A binder for this site on the DUF7793 domain-containing protein from an Acidimicrobiia bacterium has to cover a nonpolar patch while accommodating the acidic and basic side chains around it. Burying the patch displaces water favorably, but burying a charge without a partner is costly.

Target sequence: MSEPIRTPIGMMWVNEAGLLYHRLDEGVIVRAEHAAGIREAVREVSGGAPIRAVVDISGVEFADRKARDAIASSLDDSNEVATAVVVGSPVSRALGTLFLKLSRPARPVRLFLDEEEAARWVAAVPDSD

Starting 63-residue minibinder: MTKEEIMKQLDEILKSVPEDLKVPLKRIIEEYADDVEELEALLEVFKEIEKEEQKDAREARNN

Predicted complex (target, then binder):
Amino acid sequence: MSEPIRTPIGMMWVNEAGLLYHRLDEGVIVRAEHAAGIREAVREVSGGAPIRAVVDISGVEFADRKARDAIASSLDDSNEVATAVVVGSPVSRALGTLFLKLSRPARPVRLFLDEEEAARWVAAVPDSD
Amino acid sequence: MTKEEIMKQLDEILKSVPEDLKVPLKRIIEEYADDVEELEALLEVFKEIEKEEQKDAREARNN
Repeated sequence: MSEPIRTPIGMMWVNEAGLLYHRLDEGVIVRAEHAAGIREAVREVSGGAPIRAVVDISGVEFADRKARDAIASSLDDSNEVATAVVVGSPVSRALGTLFLKLSRPARPVRLFLDEEEAARWVAAVPDSD
Repeated sequence: MTKEEIMKQLDEILKSVPEDLKVPLKRIIEEYADDVEELEALLEVFKEIEKEEQKDAREARNN
């Protein structure tokens, strides 16, 4: 378990089961330039090892087209091998759904209303060879 | 659907959602207004949001 660290858009930690958590700040606006700092934070908390992530975007206020695409591209180049996204607000559900439909990340990504379901799913995703 | 038809339906959905959602959702519409295919995806999403808000209001009365 790691102590939480600050990312450009929220707080990130790894729990006792080895799952990465990233909780976005309430009211945050995500921008394309945030993608690099997020990837650096993932590498820091994971030591660069393959890791499964639960990302809670319920607090997000906005993300434009460029931010959406930069996050998807950064995810495909990262050591996050599968990601469950918690979308607890209507705005987050809209942005999360647009992310899946339009940016289409290559790695397994699914949306959840409930964090516990998200954690169960992402922990169960099979390892890629 | 044409861009104009999609925008009209999005505006109608905005009227039906809670007041605190109108500005944030309108901002999203404005970001995607240039691309009909992206607007079509957005319309599908907004219809689901409207449906969930109506379901949540009904469940709140029942609880």

All structures and binding effects described here are computed predictions, not experimental findings.

The target's nonpolar surface comprises Phe62, in a loop, and the helical residues Pro90, Val91, Ala94, Leu95, Leu98 and Leu102. Around it lie the acidic Glu61 and Asp64 and the basic Arg65, Arg68, Arg93 and Lys101. The binder engages these through its second and third helices. Each variant carries one mutation in the binder and is compared with the template, the best design up to that point.

There is reason to expect that Glu31 to Ile, in helix 2, weakens binding. The glutamate packs against the target's Phe62 and Asp64 and hydrogen-bonds with Arg65. Isoleucine removes the like-charge approach to Asp64 but keeps only the Phe62 contact, and the binder's Ile28 loses its hold on that ring. The hydrogen bonds appear to outweigh the repulsion.

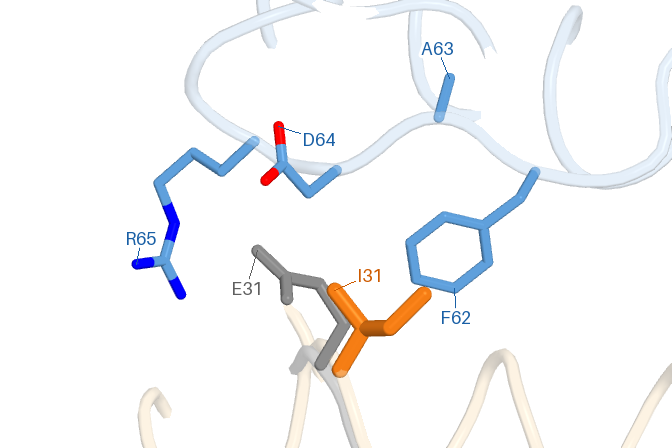
Glu31 to Ile beside the target's Phe62, Asp64 and Arg65, with the old side chain gray, the new one orange and target residues blue. In every panel, a dashed line is a polar contact in that particular model; the discussion ignores those that don't recur across predictions.

Modeling suggests that with Phe46 to Leu, in helix 3, the binder gains affinity. Phenylalanine makes no steady target contact, and leucine only grazes the target's Ala94. However, the neighboring Val45 now packs against the target's Leu98 and Lys101, so the smaller residue may let the helix settle closer. This variant becomes the template.

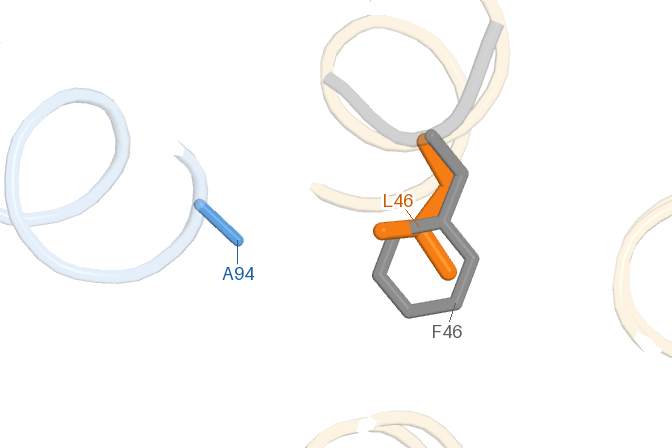
Phe46 to Leu near the target's Ala94.

Pro24 to Leu, in helix 2, seems in the model to hurt binding severely. Proline rests on the target's Val91, whereas the leucine variant cannot be placed reliably. The longer side chain may not fit, or the helix may depend on proline's constrained backbone.

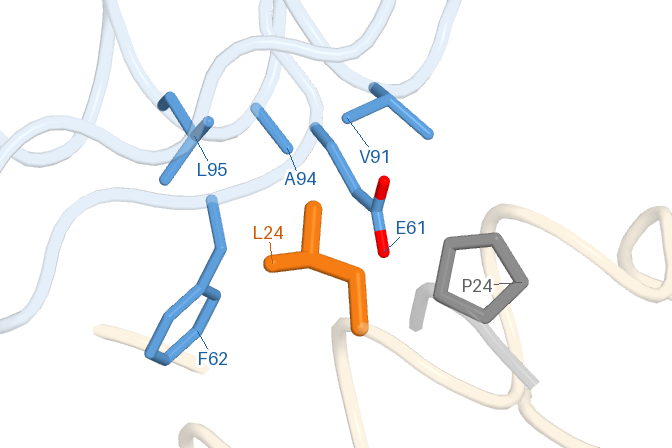
Pro24 to Leu with the target's Phe62, Val91 and Leu95.

Glu38 to Asp, in helix 3, is expected to weaken binding. Glutamate forms salt bridges with the target's Arg65 and Arg68 and packs on Leu102. Aspartate, one methylene shorter, loses Arg68, and the binder's Val45 gives up its recently gained contacts. Reach evidently matters as well as charge.

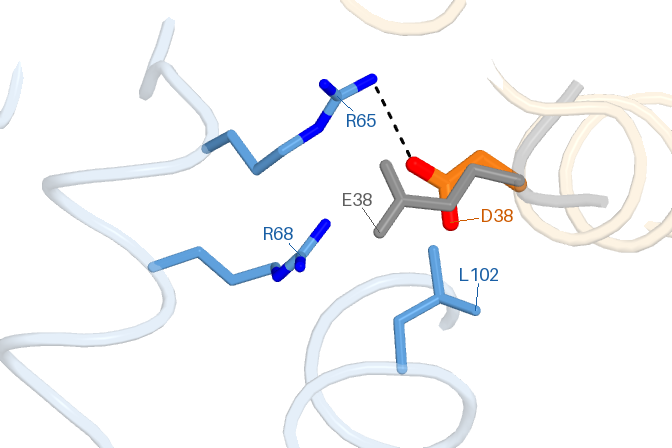
Glu38 to Asp with the target's Arg65, Arg68 and Leu102.

With Arg27 to Lys, in helix 2, modeling suggests a large loss of affinity. Arginine pairs with the target's Glu61 and lies against Phe62; with lysine, no dependable binding mode emerges. Lysine keeps the charge but lacks the flat guanidinium group, which may serve both the carboxylate and the ring.

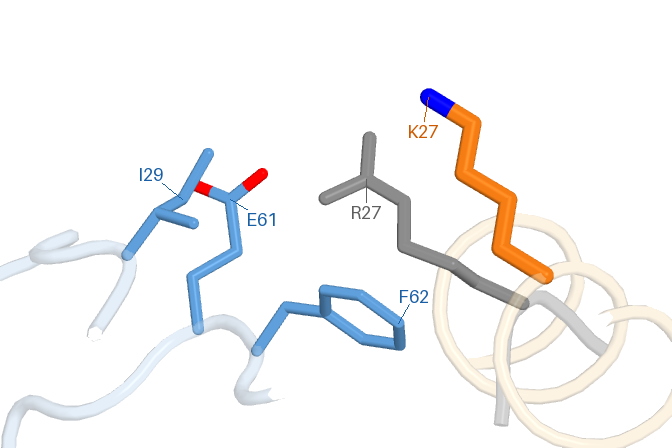
Arg27 to Lys, overlaid on the template's pose, with the target's Ile29, Glu61 and Phe62.

Leu46 to Val appears, by prediction, to hurt binding greatly. The light touch on the target's Ala94 disappears, as does the packing of Val45 on Leu98 and Lys101. Since both phenylalanine and valine fare worse than leucine, this position probably needs a particular size and shape to support its neighbor.

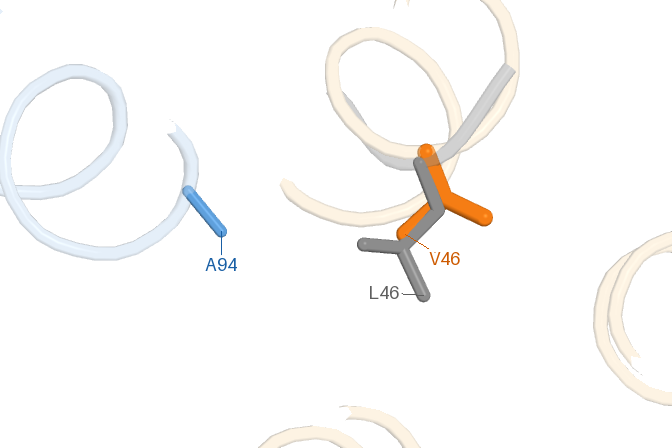
Leu46 to Val near the target's Ala94.

There is reason to expect that Glu53 to Val, further along helix 3, strengthens binding. A salt bridge with the target's Arg93 gives way to packing on Pro90, and the binder's Glu31 gains a salt bridge with Arg65. An exposed ion pair competes with water and may be worth less than the added nonpolar contact. The mutation is carried forward.

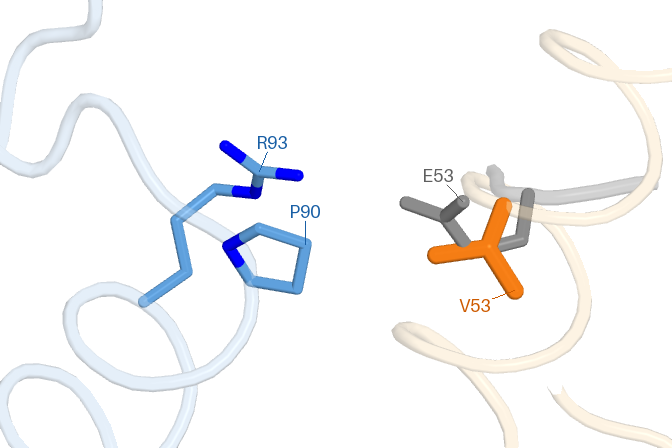
Glu53 to Val with the target's Pro90 and Arg93.

Upon Ile28 to Val, in helix 2, the modeled binder loses much of its affinity. Both residues pack on the target's Phe62 and Leu95, but the variant lacks the Glu31 salt bridge to Arg65 and the contact of the binder's Ile49 with Arg93. Removing a methyl group may loosen the central fit, although the local contacts do not explain so large an effect.

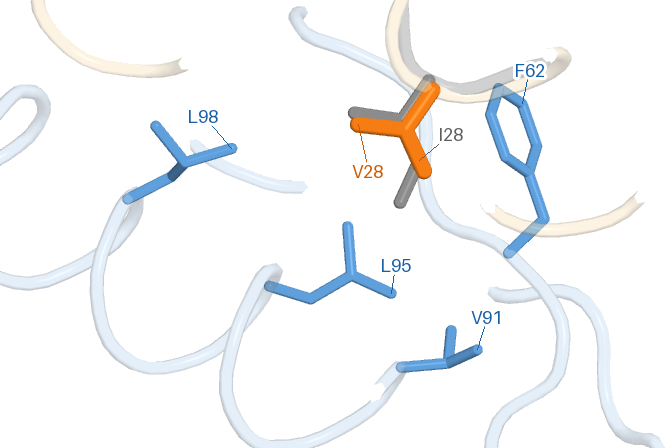
Ile28 to Val among the target's Phe62, Val91, Leu95 and Leu98.

Tyr32 to Phe, also in helix 2, seems to hurt predicted binding badly. Tyrosine packs on the target's Arg65, Leu98 and Leu102 and hydrogen-bonds to Arg68. Phenylalanine merely packs on Arg68 and Leu98. The binder's Glu31 switches from Arg65 to Arg68, Glu38 loses Arg68, and Val45 loses Leu98, suggesting that the hydroxyl organizes the surrounding network.

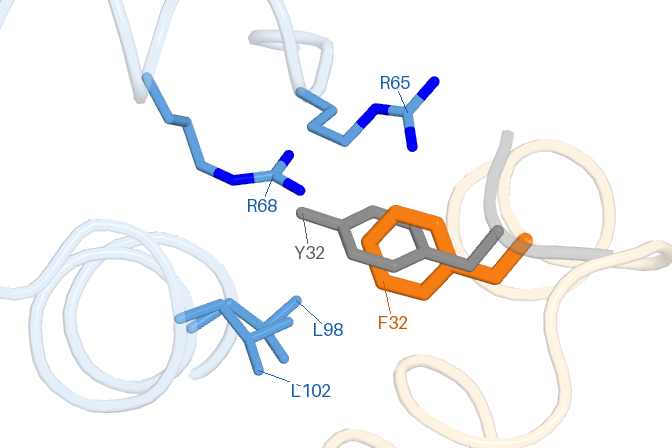
Tyr32 to Phe with the target's Arg65, Arg68, Leu98 and Leu102.

Asp35 to Gly, in the loop between helices 2 and 3, is expected to make binding much weaker. Aspartate only brushes the target's Arg65, and glycine makes no lasting contact. The binder's Tyr32 hydrogen-bonds to the backbone of the target's Ala63 instead of Arg68 and leaves Leu102, while Glu38 loses Arg68. A more flexible loop may hold these residues less precisely.

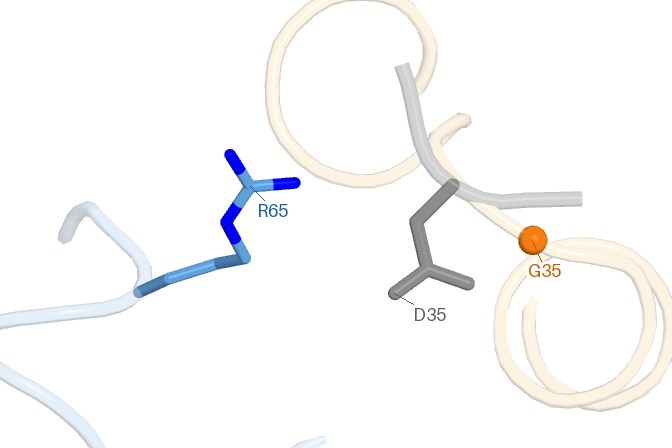
Asp35 to Gly near the target's Arg65.

Modeling suggests that with Tyr32 to His, affinity falls sharply. The variant finds no convincing placement on the target. Histidine can hydrogen-bond, but its smaller, more polar ring probably cannot both cover the target's leucines and reach Arg68 as tyrosine does.

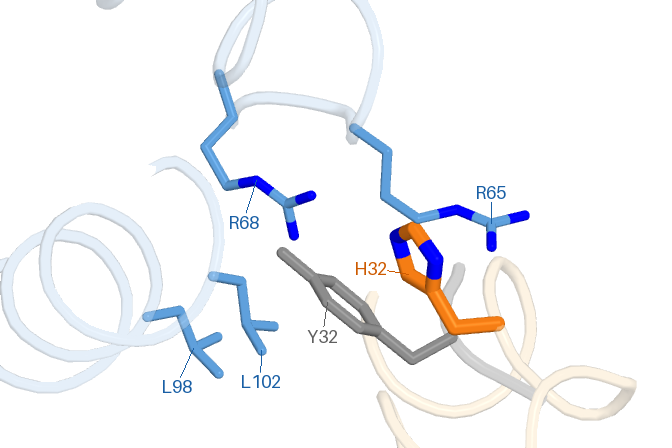
Tyr32 to His, overlaid on the template's pose, with the target's Arg65, Arg68, Leu98 and Leu102.

Leu42 to Ile, in helix 3, looks very damaging to modeled binding. Both isomers pack on the target's Leu98, but the binder's Tyr32 again trades its Arg68 hydrogen bond for one to the Ala63 backbone, and Glu31 loses its packing and salt bridge with Arg65. Branching closer to the backbone may disturb how the two helices sit together.

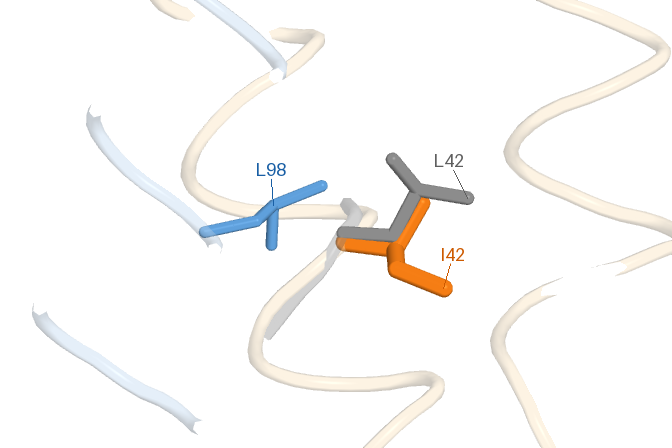
Leu42 to Ile against the target's Leu98.

There is reason to expect that Ala33 to Lys, in helix 2, makes binding stronger. Neither residue contacts the target steadily, and no other contact changes, so the interface does not explain the gain. This variant becomes the template.

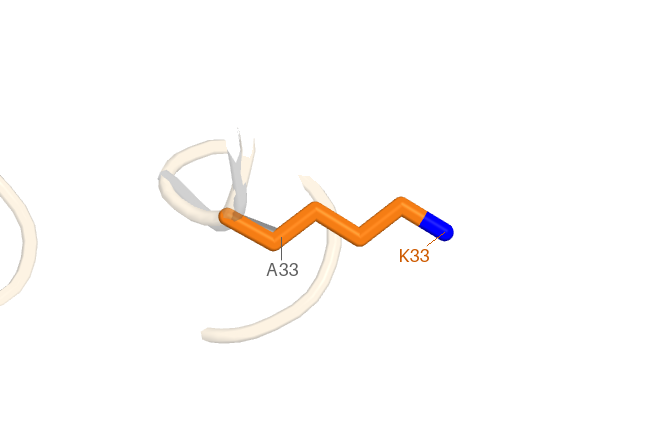
Ala33 to Lys, with no target residue close enough to be drawn.

With Glu31 to Lys, the model indicates a large loss of affinity. The template's glutamate both hydrogen-bonds and forms a salt bridge with the target's Arg65, while the lysine variant has no well-defined bound position. Although a positive charge could suit the target's Asp64, this result and the isoleucine one suggest that complementing Arg65 matters more.

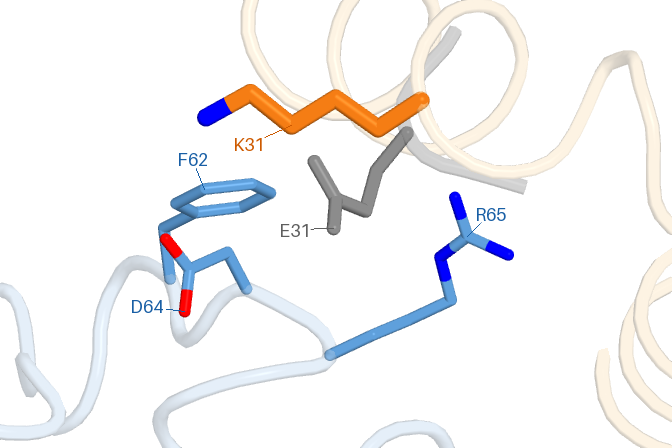
Glu31 to Lys, overlaid on the template's pose, with the target's Phe62, Asp64 and Arg65.

Arg27 to Phe seems, in the prediction, to hurt binding. The ring keeps the contact with the target's Phe62 but cannot pair with Glu61, and the binder shifts: its Pro24 moves from Val91 to Phe62, and its Ile28 from Leu95 to Leu98. Arginine's combination of charge and flat surface, which neither lysine nor phenylalanine reproduces, may fix the helix in register.

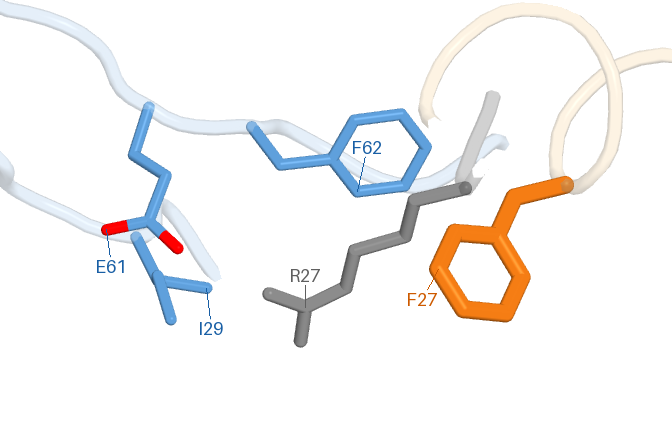
Arg27 to Phe with the target's Ile29, Glu61 and Phe62.

Ile49 to Leu, in helix 3, is expected to leave binding about the same. Isoleucine packs on the target's Pro90, Arg93 and Ala94, and leucine on Pro90 alone. Covering the proline may be enough here. The template keeps isoleucine.

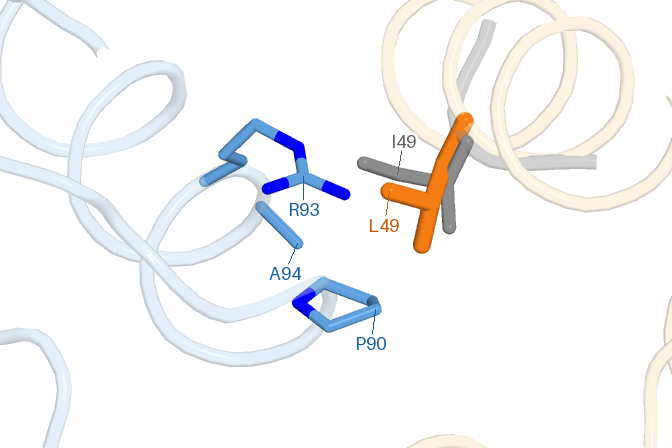
Ile49 to Leu with the target's Pro90, Arg93 and Ala94.

When Glu38 to Asp is made in the current template, modeling suggests a large loss of affinity. Aspartate still touches the target's Leu102 but now pairs with neither arginine, and the binder's Glu31 also loses its salt bridge to Arg65. The shorter acid thus seems to fall short in both backgrounds.

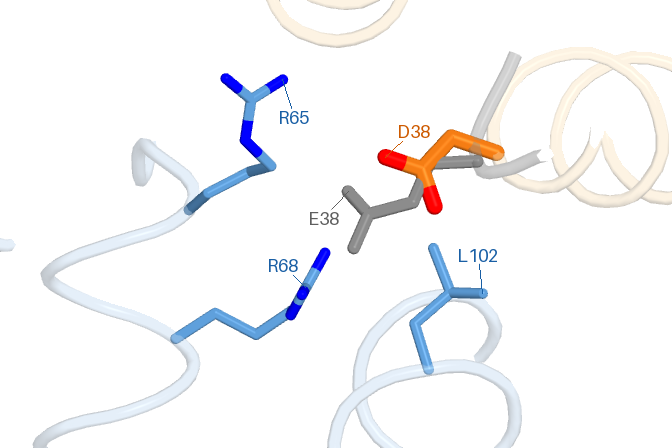
Glu38 to Asp in the later template, with the target's Arg65, Arg68 and Leu102.

Tyr32 to Trp appears to hurt computed binding severely. No trustworthy complex is obtained. The bulkier indole may not fit between the target's arginines and leucines, and, like phenylalanine and histidine, it lacks tyrosine's hydroxyl for Arg68.

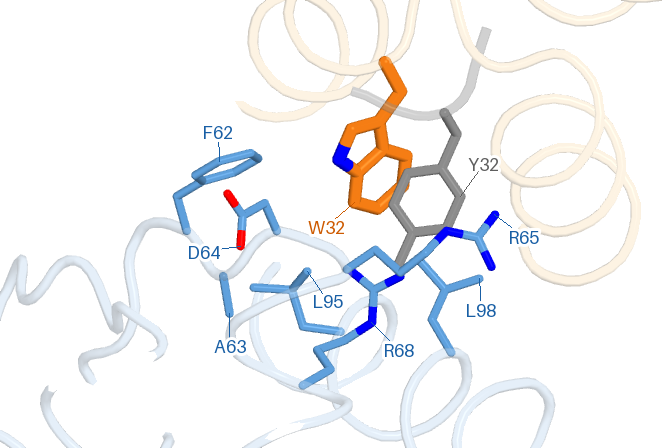
Tyr32 to Trp with the target's Phe62, Arg65, Arg68, Leu95 and Leu98.

There is reason to expect that Ile28 to Trp makes binding far weaker. Isoleucine fits against the target's Phe62 and Leu95, whereas the tryptophan variant has no reliable bound arrangement. Together with the valine result, this suggests a space that tolerates neither shrinking nor a large increase in bulk.

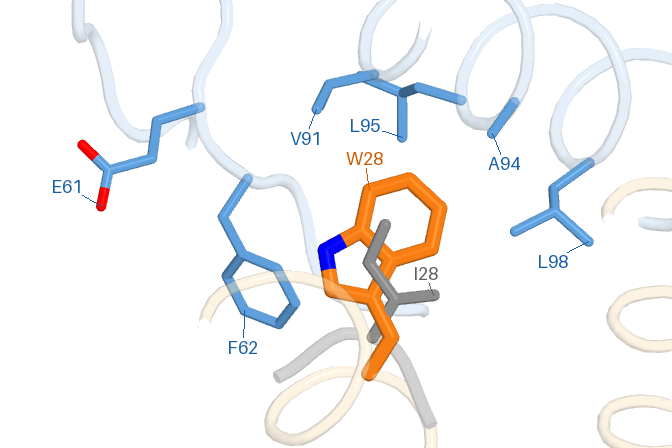
Ile28 to Trp among the target's Phe62, Val91, Leu95 and Leu98.

The best design combines Phe46 to Leu, Glu53 to Val and Ala33 to Lys. It is predicted to bind far better than the starting design, and its interface is modeled with confidence.

Final sequence: MTKEEIMKQLDEILKSVPEDLKVPLKRIIEEYKDDVEELEALLEVLKEIEKEVQKDAREARNN

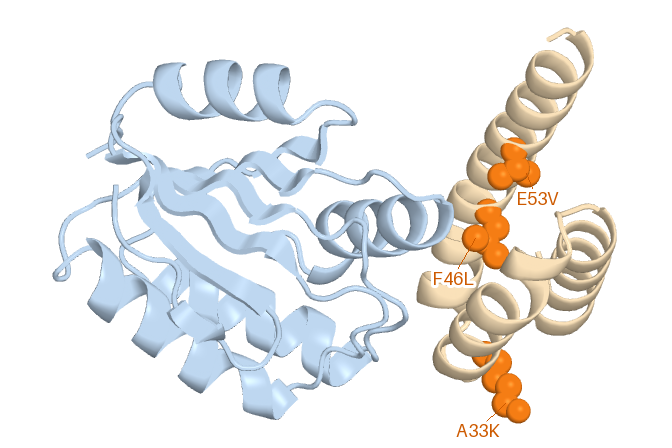
The final complex, with the target pale blue, the binder pale orange and the side chains that differ from the start as orange spheres.

For this target, the predictions favor closely fitted nonpolar residues flanked by polar side chains of the right reach. On the binder, Pro24 covers the target's Val91, Ile28 meets Phe62 and Leu95, and Leu42 and Val45 cover Leu98, with Leu46 apparently in support. Val53 and either isoleucine or leucine at position 49 suit the target's Pro90. The polar side calls for the binder's Arg27 against Glu61 and Phe62, Glu31 against Arg65, the full-length Glu38 against both Arg65 and Arg68, and Tyr32 linking Arg68 to the leucine patch. Lys33 is favored for reasons the contacts do not reveal. The models disfavor added bulk at positions 24 and 28, a nonpolar or positive residue at 31, other rings at 32 and glycine at 35. Even conservative replacements at 27, 28, 38, 42 and 46 are predicted to be costly.